The starting design is a 70-residue minibinder made of two helices joined by a loop. It lies against the helices of its target, the flagellar protein FlgN from an Anaerolineae bacterium.

Target sequence: MTTPTENAEALYNVLFDQAQAYRQLIELALQERIALEANDMAQLADVTRSKESIAEKFFHWDNARATITAHLAAQLNLSTAAPLSDIIMGFDAADFPLQTEFMQGLKEMRQEFVKLVEQLLMLYHGNRMLLEAGLARVNATFDYISSASLPRNGQYTAKGRNHVPPQDTAGNVLNWQA

Starting design: MLSKLLRAVRYWRVILELVLDLKKDLPPGESDTSESSEELLEELDELEELLEEIYEEREEEEERLEEERR

Modelled complex:
């Protein structure tokens, strides 16, 4: 059985470890942007594997945080879905002897997470645009390769519509062989 | 290339779910979180759907080419 003070300390420790992992994810998102801007798919794959490794650890921390938070909520007679701010207010209202410095540390850690979330969301939006651009290049390359693997000098044209003879526009698709 | 792009998108889904779980524990700030969370998931779903459509088109084209060889 763990006391409310012990659960609060465990919560702080999990939040501290998660903050470090979020900073690593931010660094990887910056590296992802570099790889996408350079069209460097090998680097993108390396960054994605590194994100995967961190996400696996984060899954465990997230579960630990949820478990500790649910225990704290129950100890404070709050919903088990209570957000961290409600739990902090519950400690203020309950007559639990938490030191002022520890409560301030929890509040500061929460504010740090707000900053990290905002940074990650900004990087997501930027990287989403780059992922869409990479996808557009893949589509263009596929149409070109399909055209080249069918009779190049004859005439060929596939799919999409395409067959259409696509065209001058297309430069894209045909049904022919070289 | 396409598989690497799809994998990158799928791990953004994992990251966004972690971020959204964390946002539940944060105060709903002036940066407004509920609309942003829904928009984030919709944006990711749209990108995943586009990638899946491209995979389906490529599977259909490969099947058609195989049938033409008969």
């Amino acid at each position: 059985m763990t006391t409310p003070t012990e659960n609060a300390e465990a919560l702080y420790n999990v939040l501290f470890d998660q903050a470090q992992a979020y900073r690593q994810l931010i660094e990887l998102a910056l590296q992802e942007r570099i790889a996408l801007e350079a069209n460097d798919m090998a680097q993108l794959a390396d960054v994605t594997r590194s994100k995967e490794s961190i996400a696996e650890k984060f899954f465990h921390w997230d579960n630990a945080r949820a478990t500790i938070t649910a225990h704290l909520a129950a100890q404070l007679n709050l919903s088990t879905a209570a957000p961290l701010s409600d739990i902090i207010m519950g400690f203020d209202a309950a007559d639990f002897p938490l030191q002022t410095e520890f409560m301030q540390g929890l509040k500061e850690m929460r504010q740090e997470f707000v900053k990290l979330v905002e940074q990650l969301l900004m990087l997501y939006h930027g990287n989403r645009m780059l992922l869409e651009a990479g996808l557009a290049r893949v589509n263009a390359t596929f149409d070109y390769i399909s055209s080249a693997s069918l009779p190049r000098n004859g005439q060929y044209t596939a799919k999409g519509r395409n067959h259409v003879p696509p065209q001058d526009t297309a430069g894209n698709v045909l049904n022919w062989q070289a | 290339m396409l598989s690497k792009l799809l994998r990158a998108v799928r791990y953004w889904r994992v990251i966004l779910e972690l971020v959204l779980d964390l946002k539940k524990d944060l105060p709903p700030g002036e940066s407004d979180t509920s609309e942003s969370s829904e928009e984030l998931l919709e944006e990711l779903d749209e990108l995943e759907e586009l990638l899946e459509e491209i995979y389906e088109e490529r599977e259909e084209e490969e099947e058609r080419l195989e049938e033409e060889r008969r």

The binder's first helix supplies most of the interface. Its Trp12 hydrogen-bonds to target Glu32, its Val19 and Leu22 rest on a hydrophobic patch around target Val117, and its Arg7 and Asp25 form salt bridges with target Glu52 and Arg65. The second helix runs past target Tyr124, Arg128, Leu135 and Phe142. All structures and binding effects here are computed rather than measured, and come from a prediction model's assessment of the interface. Each variant is built on the running best and compared with it.

The first variant, S37I, ranks higher and becomes the running best. Binder Ser37 has no lasting contact with the target, whereas isoleucine packs against target Leu121. Covering that leucine with a hydrophobic side chain probably helps, although the pose also shifts and rearranges contacts along the first helix.

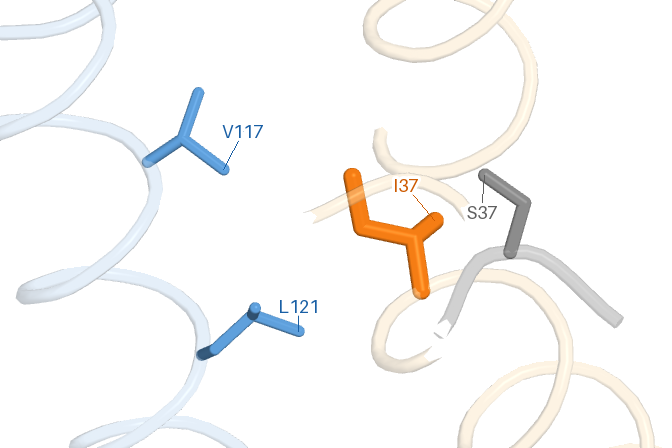
S37I near target Val117 and Leu121, with the old side chain in gray, the new one in orange and target residues in blue. Each close-up shows one of several predicted models, with close polar atoms joined by dashes; only those that persist from model to model count as bonds in the text.

A8F/V14T brings a large predicted loss and is dropped. In the running best, Ala8 sits against target Leu44 and Val14 only grazes target Ala55. The variant cannot be placed reliably, so its contacts are unknown. A phenyl ring may not fit where a methyl group does, but threonine's part cannot be separated out.

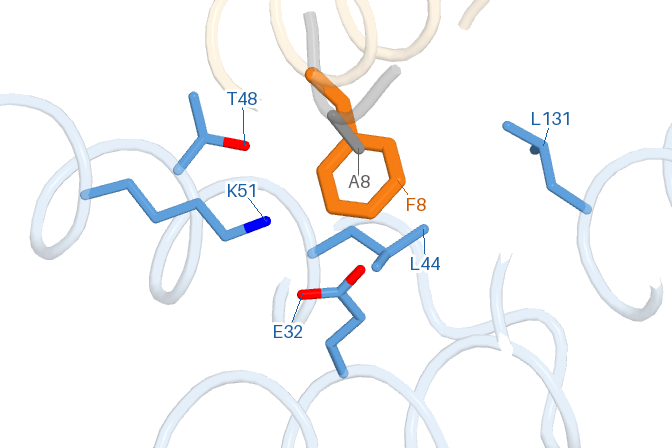
A8F among target Glu32, Leu44, Thr48, Lys51 and Leu131.

With W12M, the design is expected to be a stronger binder, and the replacement is kept. Methionine gives up tryptophan's hydrogen bond to target Glu32 and its contact with Arg128, but still touches Tyr124, Asn127 and Leu131. The pose shifts, bringing binder Val9 onto target Leu131. A slimmer, flexible side chain may let the helix settle better, outweighing the lost bond.

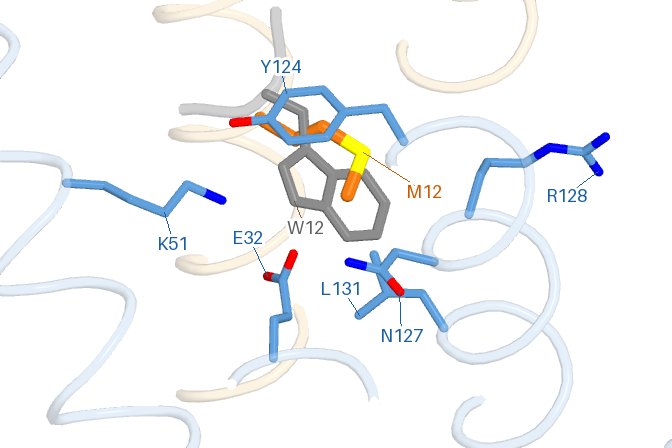
W12M with target Glu32, Tyr124, Asn127, Arg128 and Leu131.

D25N/E43Y ranks lower and is set aside. Binder Asp25 and Glu43 form salt bridges with target Arg65 and Arg128, respectively, and the neutral replacements lose both. Asn25 makes a backbone hydrogen bond with target Leu84, and Tyr43 hydrogen-bonds to target Glu132. These seem poor compensation for the charge pairs, though either replacement could dominate.

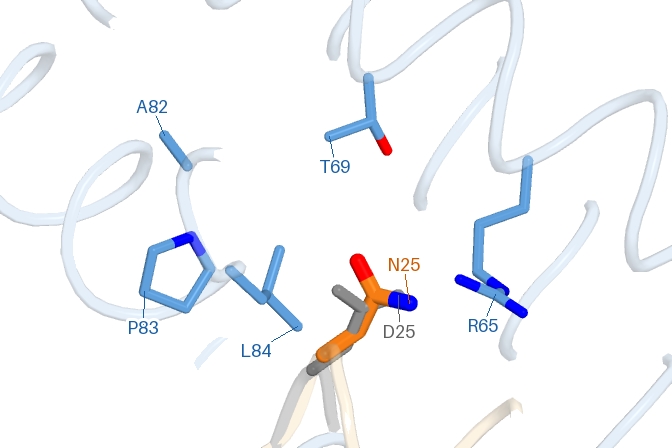
D25N beside target Arg65, Pro83 and Leu84.

For L5K/L22E/E57D the predicted effect is strongly negative, with no trustworthy pose, so the running best stands. Leu5 normally touches target Met41, and Leu22 lies against target Tyr22 and Phe113, while Glu57 has no stable partner. Placing charges on these greasy surfaces is a plausible cause, since burying a charge strips away its water.

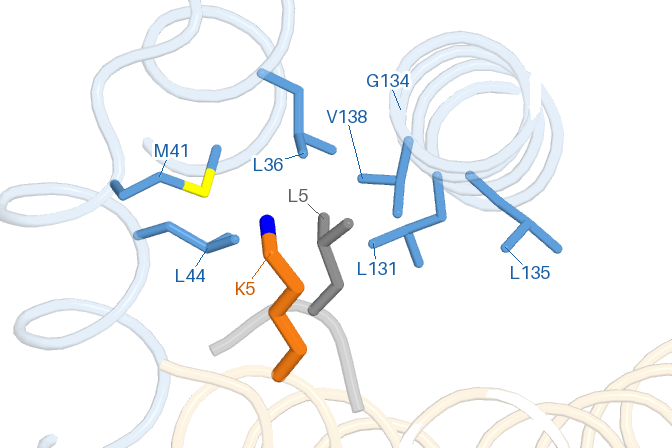
L5K, laid onto the earlier design's pose, near target Met41, Leu131 and Leu135.

S31H/L44D is far inferior by the score and is discarded. Ser31 only brushes target Glu118, whereas histidine hydrogen-bonds to it and touches Val114. Binder Leu44 packs against target Arg128, whereas aspartate forms a salt bridge with it and a hydrogen bond to Tyr124. These bonds look attractive, but the pose moves and binder Ile15, Leu18 and Leu40 lose packing contacts. New polar bonds do not guarantee a better overall fit.

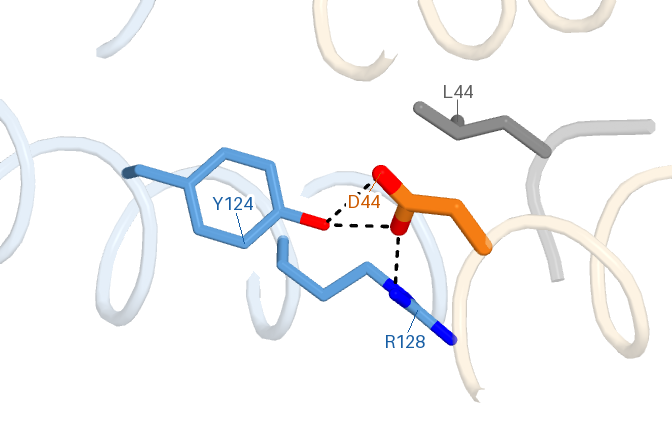
L44D with target Tyr124 and Arg128.

L40F gives a predicted loss, so leucine stays. Both side chains touch target Tyr124, His125 and Arg128, so the ring finds no new partner, while the distant contact between binder Leu2 and target Val138 disappears. The local contacts do not explain this result.

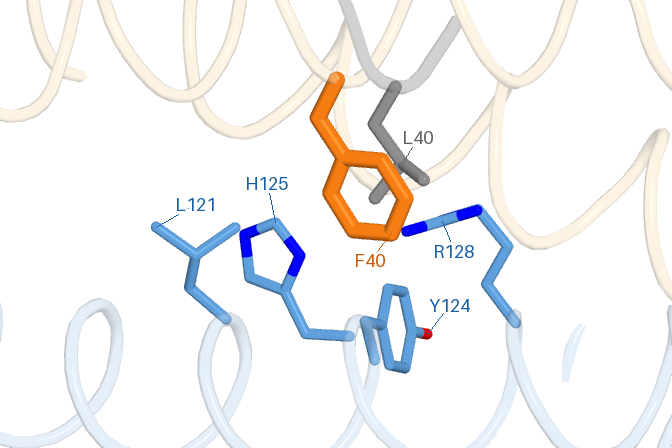
L40F with target Leu121, Tyr124, His125 and Arg128.

I15W is expected to be a weaker binder and is not retained. Ile15 fits among target Leu25, Ala55 and Tyr124. Tryptophan keeps these neighbors, reaches Tyr22, Ile54 and Phe58, and hydrogen-bonds to the backbone of Lys51. Despite its wider reach, the ring may be too bulky for this central site.

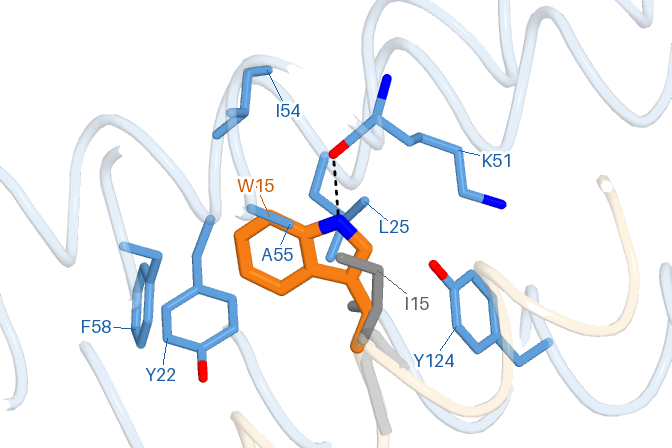
I15W among target Tyr22, Leu25, Lys51, Ala55, Phe58 and Tyr124.

L5M ranks about level, leaving the running best unchanged. As the pose shifts, the side chain moves from target Met41 to Leu131, Gly134 and Leu135. This looks like an even trade between hydrophobic surfaces.

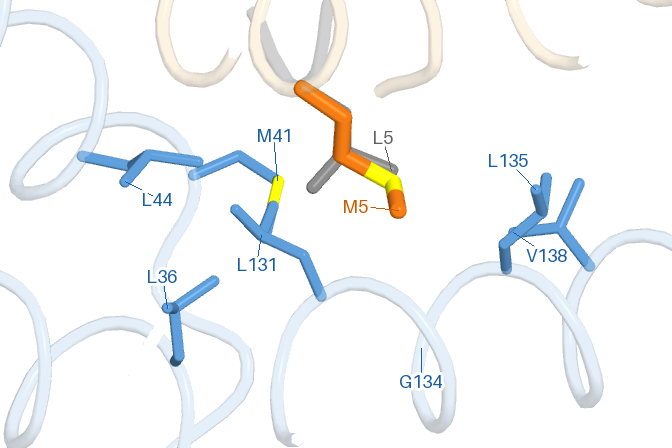
L5M near target Met41, Leu131, Gly134 and Leu135.

V19L/P27D/R58V yields a predicted gain, and all three replacements are carried forward. Leu19 keeps valine's contacts with target Tyr22 and Val117 and extends to Leu120. In the loop, Asp27 forms a salt bridge with target Arg110, which proline merely rests against. Val58 loses arginine's hydrogen bond to the backbone of target Val138 but stays on Phe142. Fuller packing and charge pairing are both plausible contributors, and no replacement can be credited alone.

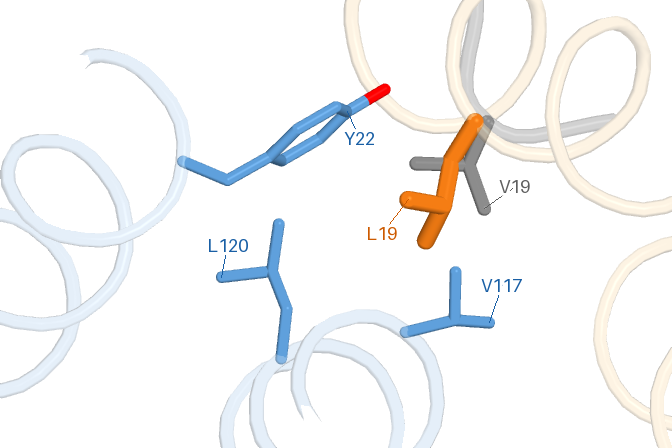
V19L with target Tyr22, Val117 and Leu120.

L18F/D25E/E57M makes essentially no difference to the score and is not adopted. Position 18 keeps target Phe58 and exchanges Ala55 for Phe59 and Asp62. Glu25 loses aspartate's salt bridge to target Arg65 but makes backbone hydrogen bonds with Leu84 and Ser85. Met57 touches target Phe142, as glutamate now does. Gains and losses may cancel, but the Arg65 bridge is evidently dispensable in this combination.

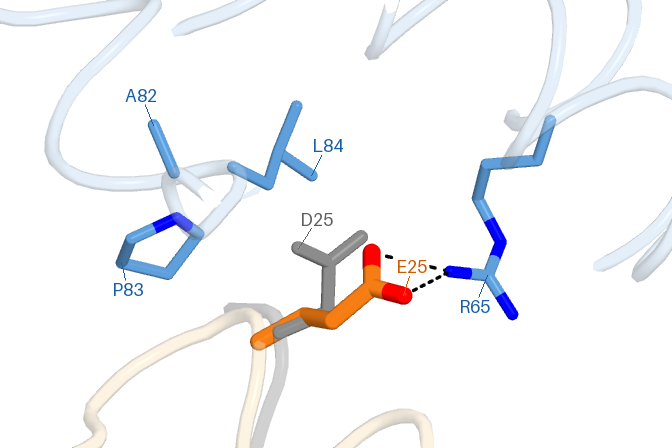
D25E beside target Arg65, Ala82, Pro83 and Leu84.

The predicted effect of L22I is neutral, and leucine remains. Isoleucine preserves the packing against target Tyr22 and Phe113 and also touches Arg65. This aromatic patch appears to accept either branched hydrophobic shape.

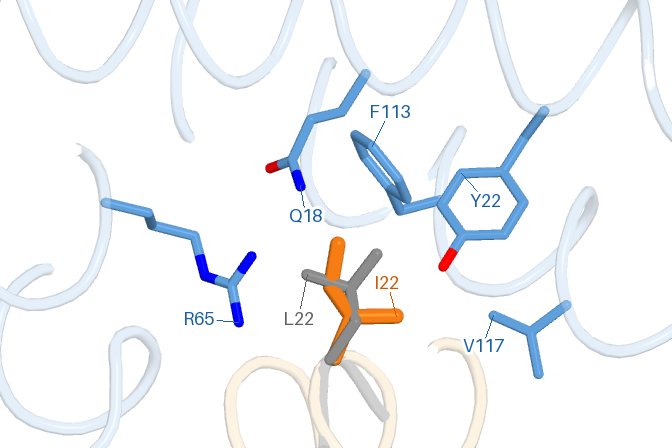
L22I with target Tyr22, Arg65, Phe113 and Val117.

L47M likewise ranks about the same and is passed over. Methionine retains leucine's contacts with target Leu131, Glu132 and Leu135 and adds Arg128, while binder Leu5 slips off target Met41. Leucine apparently covers this stretch well enough.

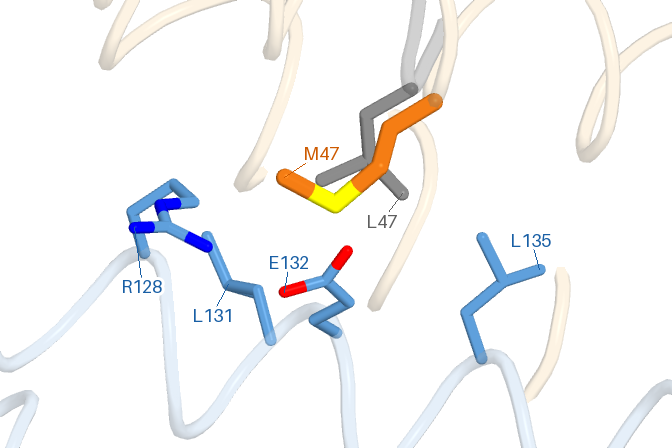
L47M with target Arg128, Leu131, Glu132 and Leu135.

L5M/I54K is superior by the score and becomes the running best. Position 5 leaves target Met41, keeps Gly134 and picks up Leu131 and Leu135. Ile54 packs against target Leu135 and Asn139, while lysine lies along Leu135 and Val138 and hydrogen-bonds to Asn139. Its long carbon chain and polar tip suit such a mixed surface. The earlier neutral result for L5M hints that lysine matters, but the background has changed, so the credit stays with the pair.

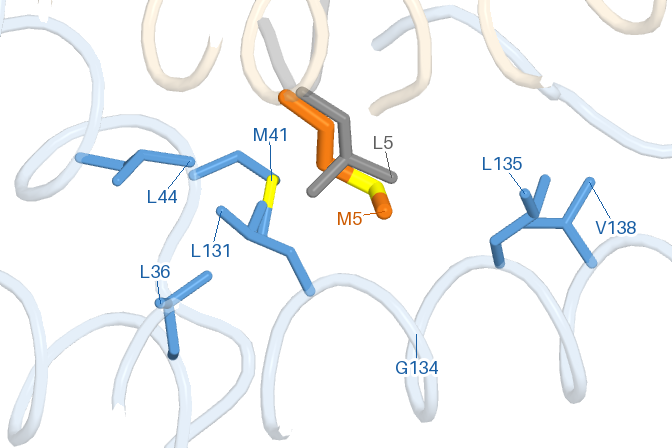
L5M in the L5M/I54K variant, near target Met41, Leu131, Gly134 and Leu135.

L16H/Y55L/R69Q ranks lower and is left behind. His16 touches target Tyr124 just as leucine does, but is more polar. Leu55 loses tyrosine's contact with target Gln177, and position 69 has no lasting partner either way. Binder Val9 and Leu40 also lose contacts, although Met12 gains some. Poorer packing around target Tyr124 is one possible explanation.

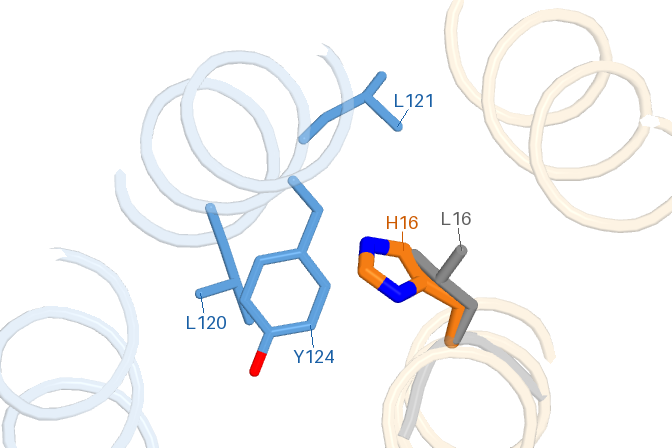
L16H with target Leu120, Leu121 and Tyr124.

R69G leaves the score about unchanged, so arginine stays. Neither residue engages the target consistently at this end of the binder. Binder Leu50 gains target Leu135 while Tyr55 loses target Gln177, which suggests that the Gln177 contact alone is not decisive.

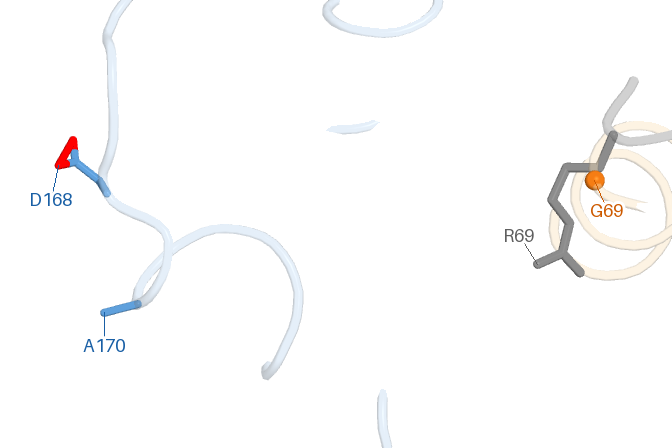
R69G near target Asp168 and Ala170.

The overall best design carries L5M/W12M/V19L/P27D/S37I/I54K/R58V. It ranks far higher than the starting design, and its interface is predicted with confidence.

Final design: MLSKMLRAVRYMRVILELLLDLKKDLDPGESDTSESIEELLEELDELEELLEEKYEEVEEEEERLEEERR

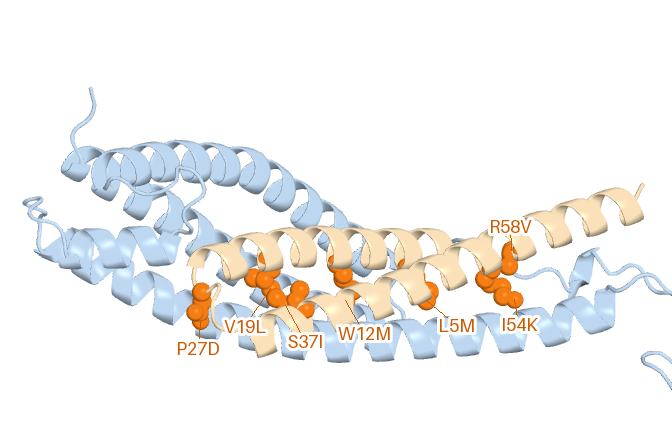
The final complex, with the target in pale blue, the binder in pale orange and the side chains that differ from the start as orange spheres.

Against this target, the predictions favor medium-sized hydrophobic side chains along the binder's first helix. Met12, Ile15 and Leu16 gather around target Tyr124, while Leu19 and a leucine or isoleucine at 22 cover target Tyr22, Phe113 and Val117. Position 5 accepts leucine or methionine, and position 8 is best left small on the limited evidence available. On the second helix, the favored residues are Ile37 against target Leu121, leucines at 40 and 44, leucine or methionine at 47, and Val58 against target Phe142.

Around this core, the highest-ranking design pairs binder Asp25, Asp27 and Glu43 with target Arg65, Arg110 and Arg128, binder Arg7 with target Glu52, and binder Lys54 with target Asn139, though none of these pairings is tested alone. The predictions disfavor the bulky aromatics tried at 12, 15 and 40 and, less certainly, charges at the packing positions 5, 22 and 44. They tend to favor a side chain that fits its site over one that simply touches more of the target.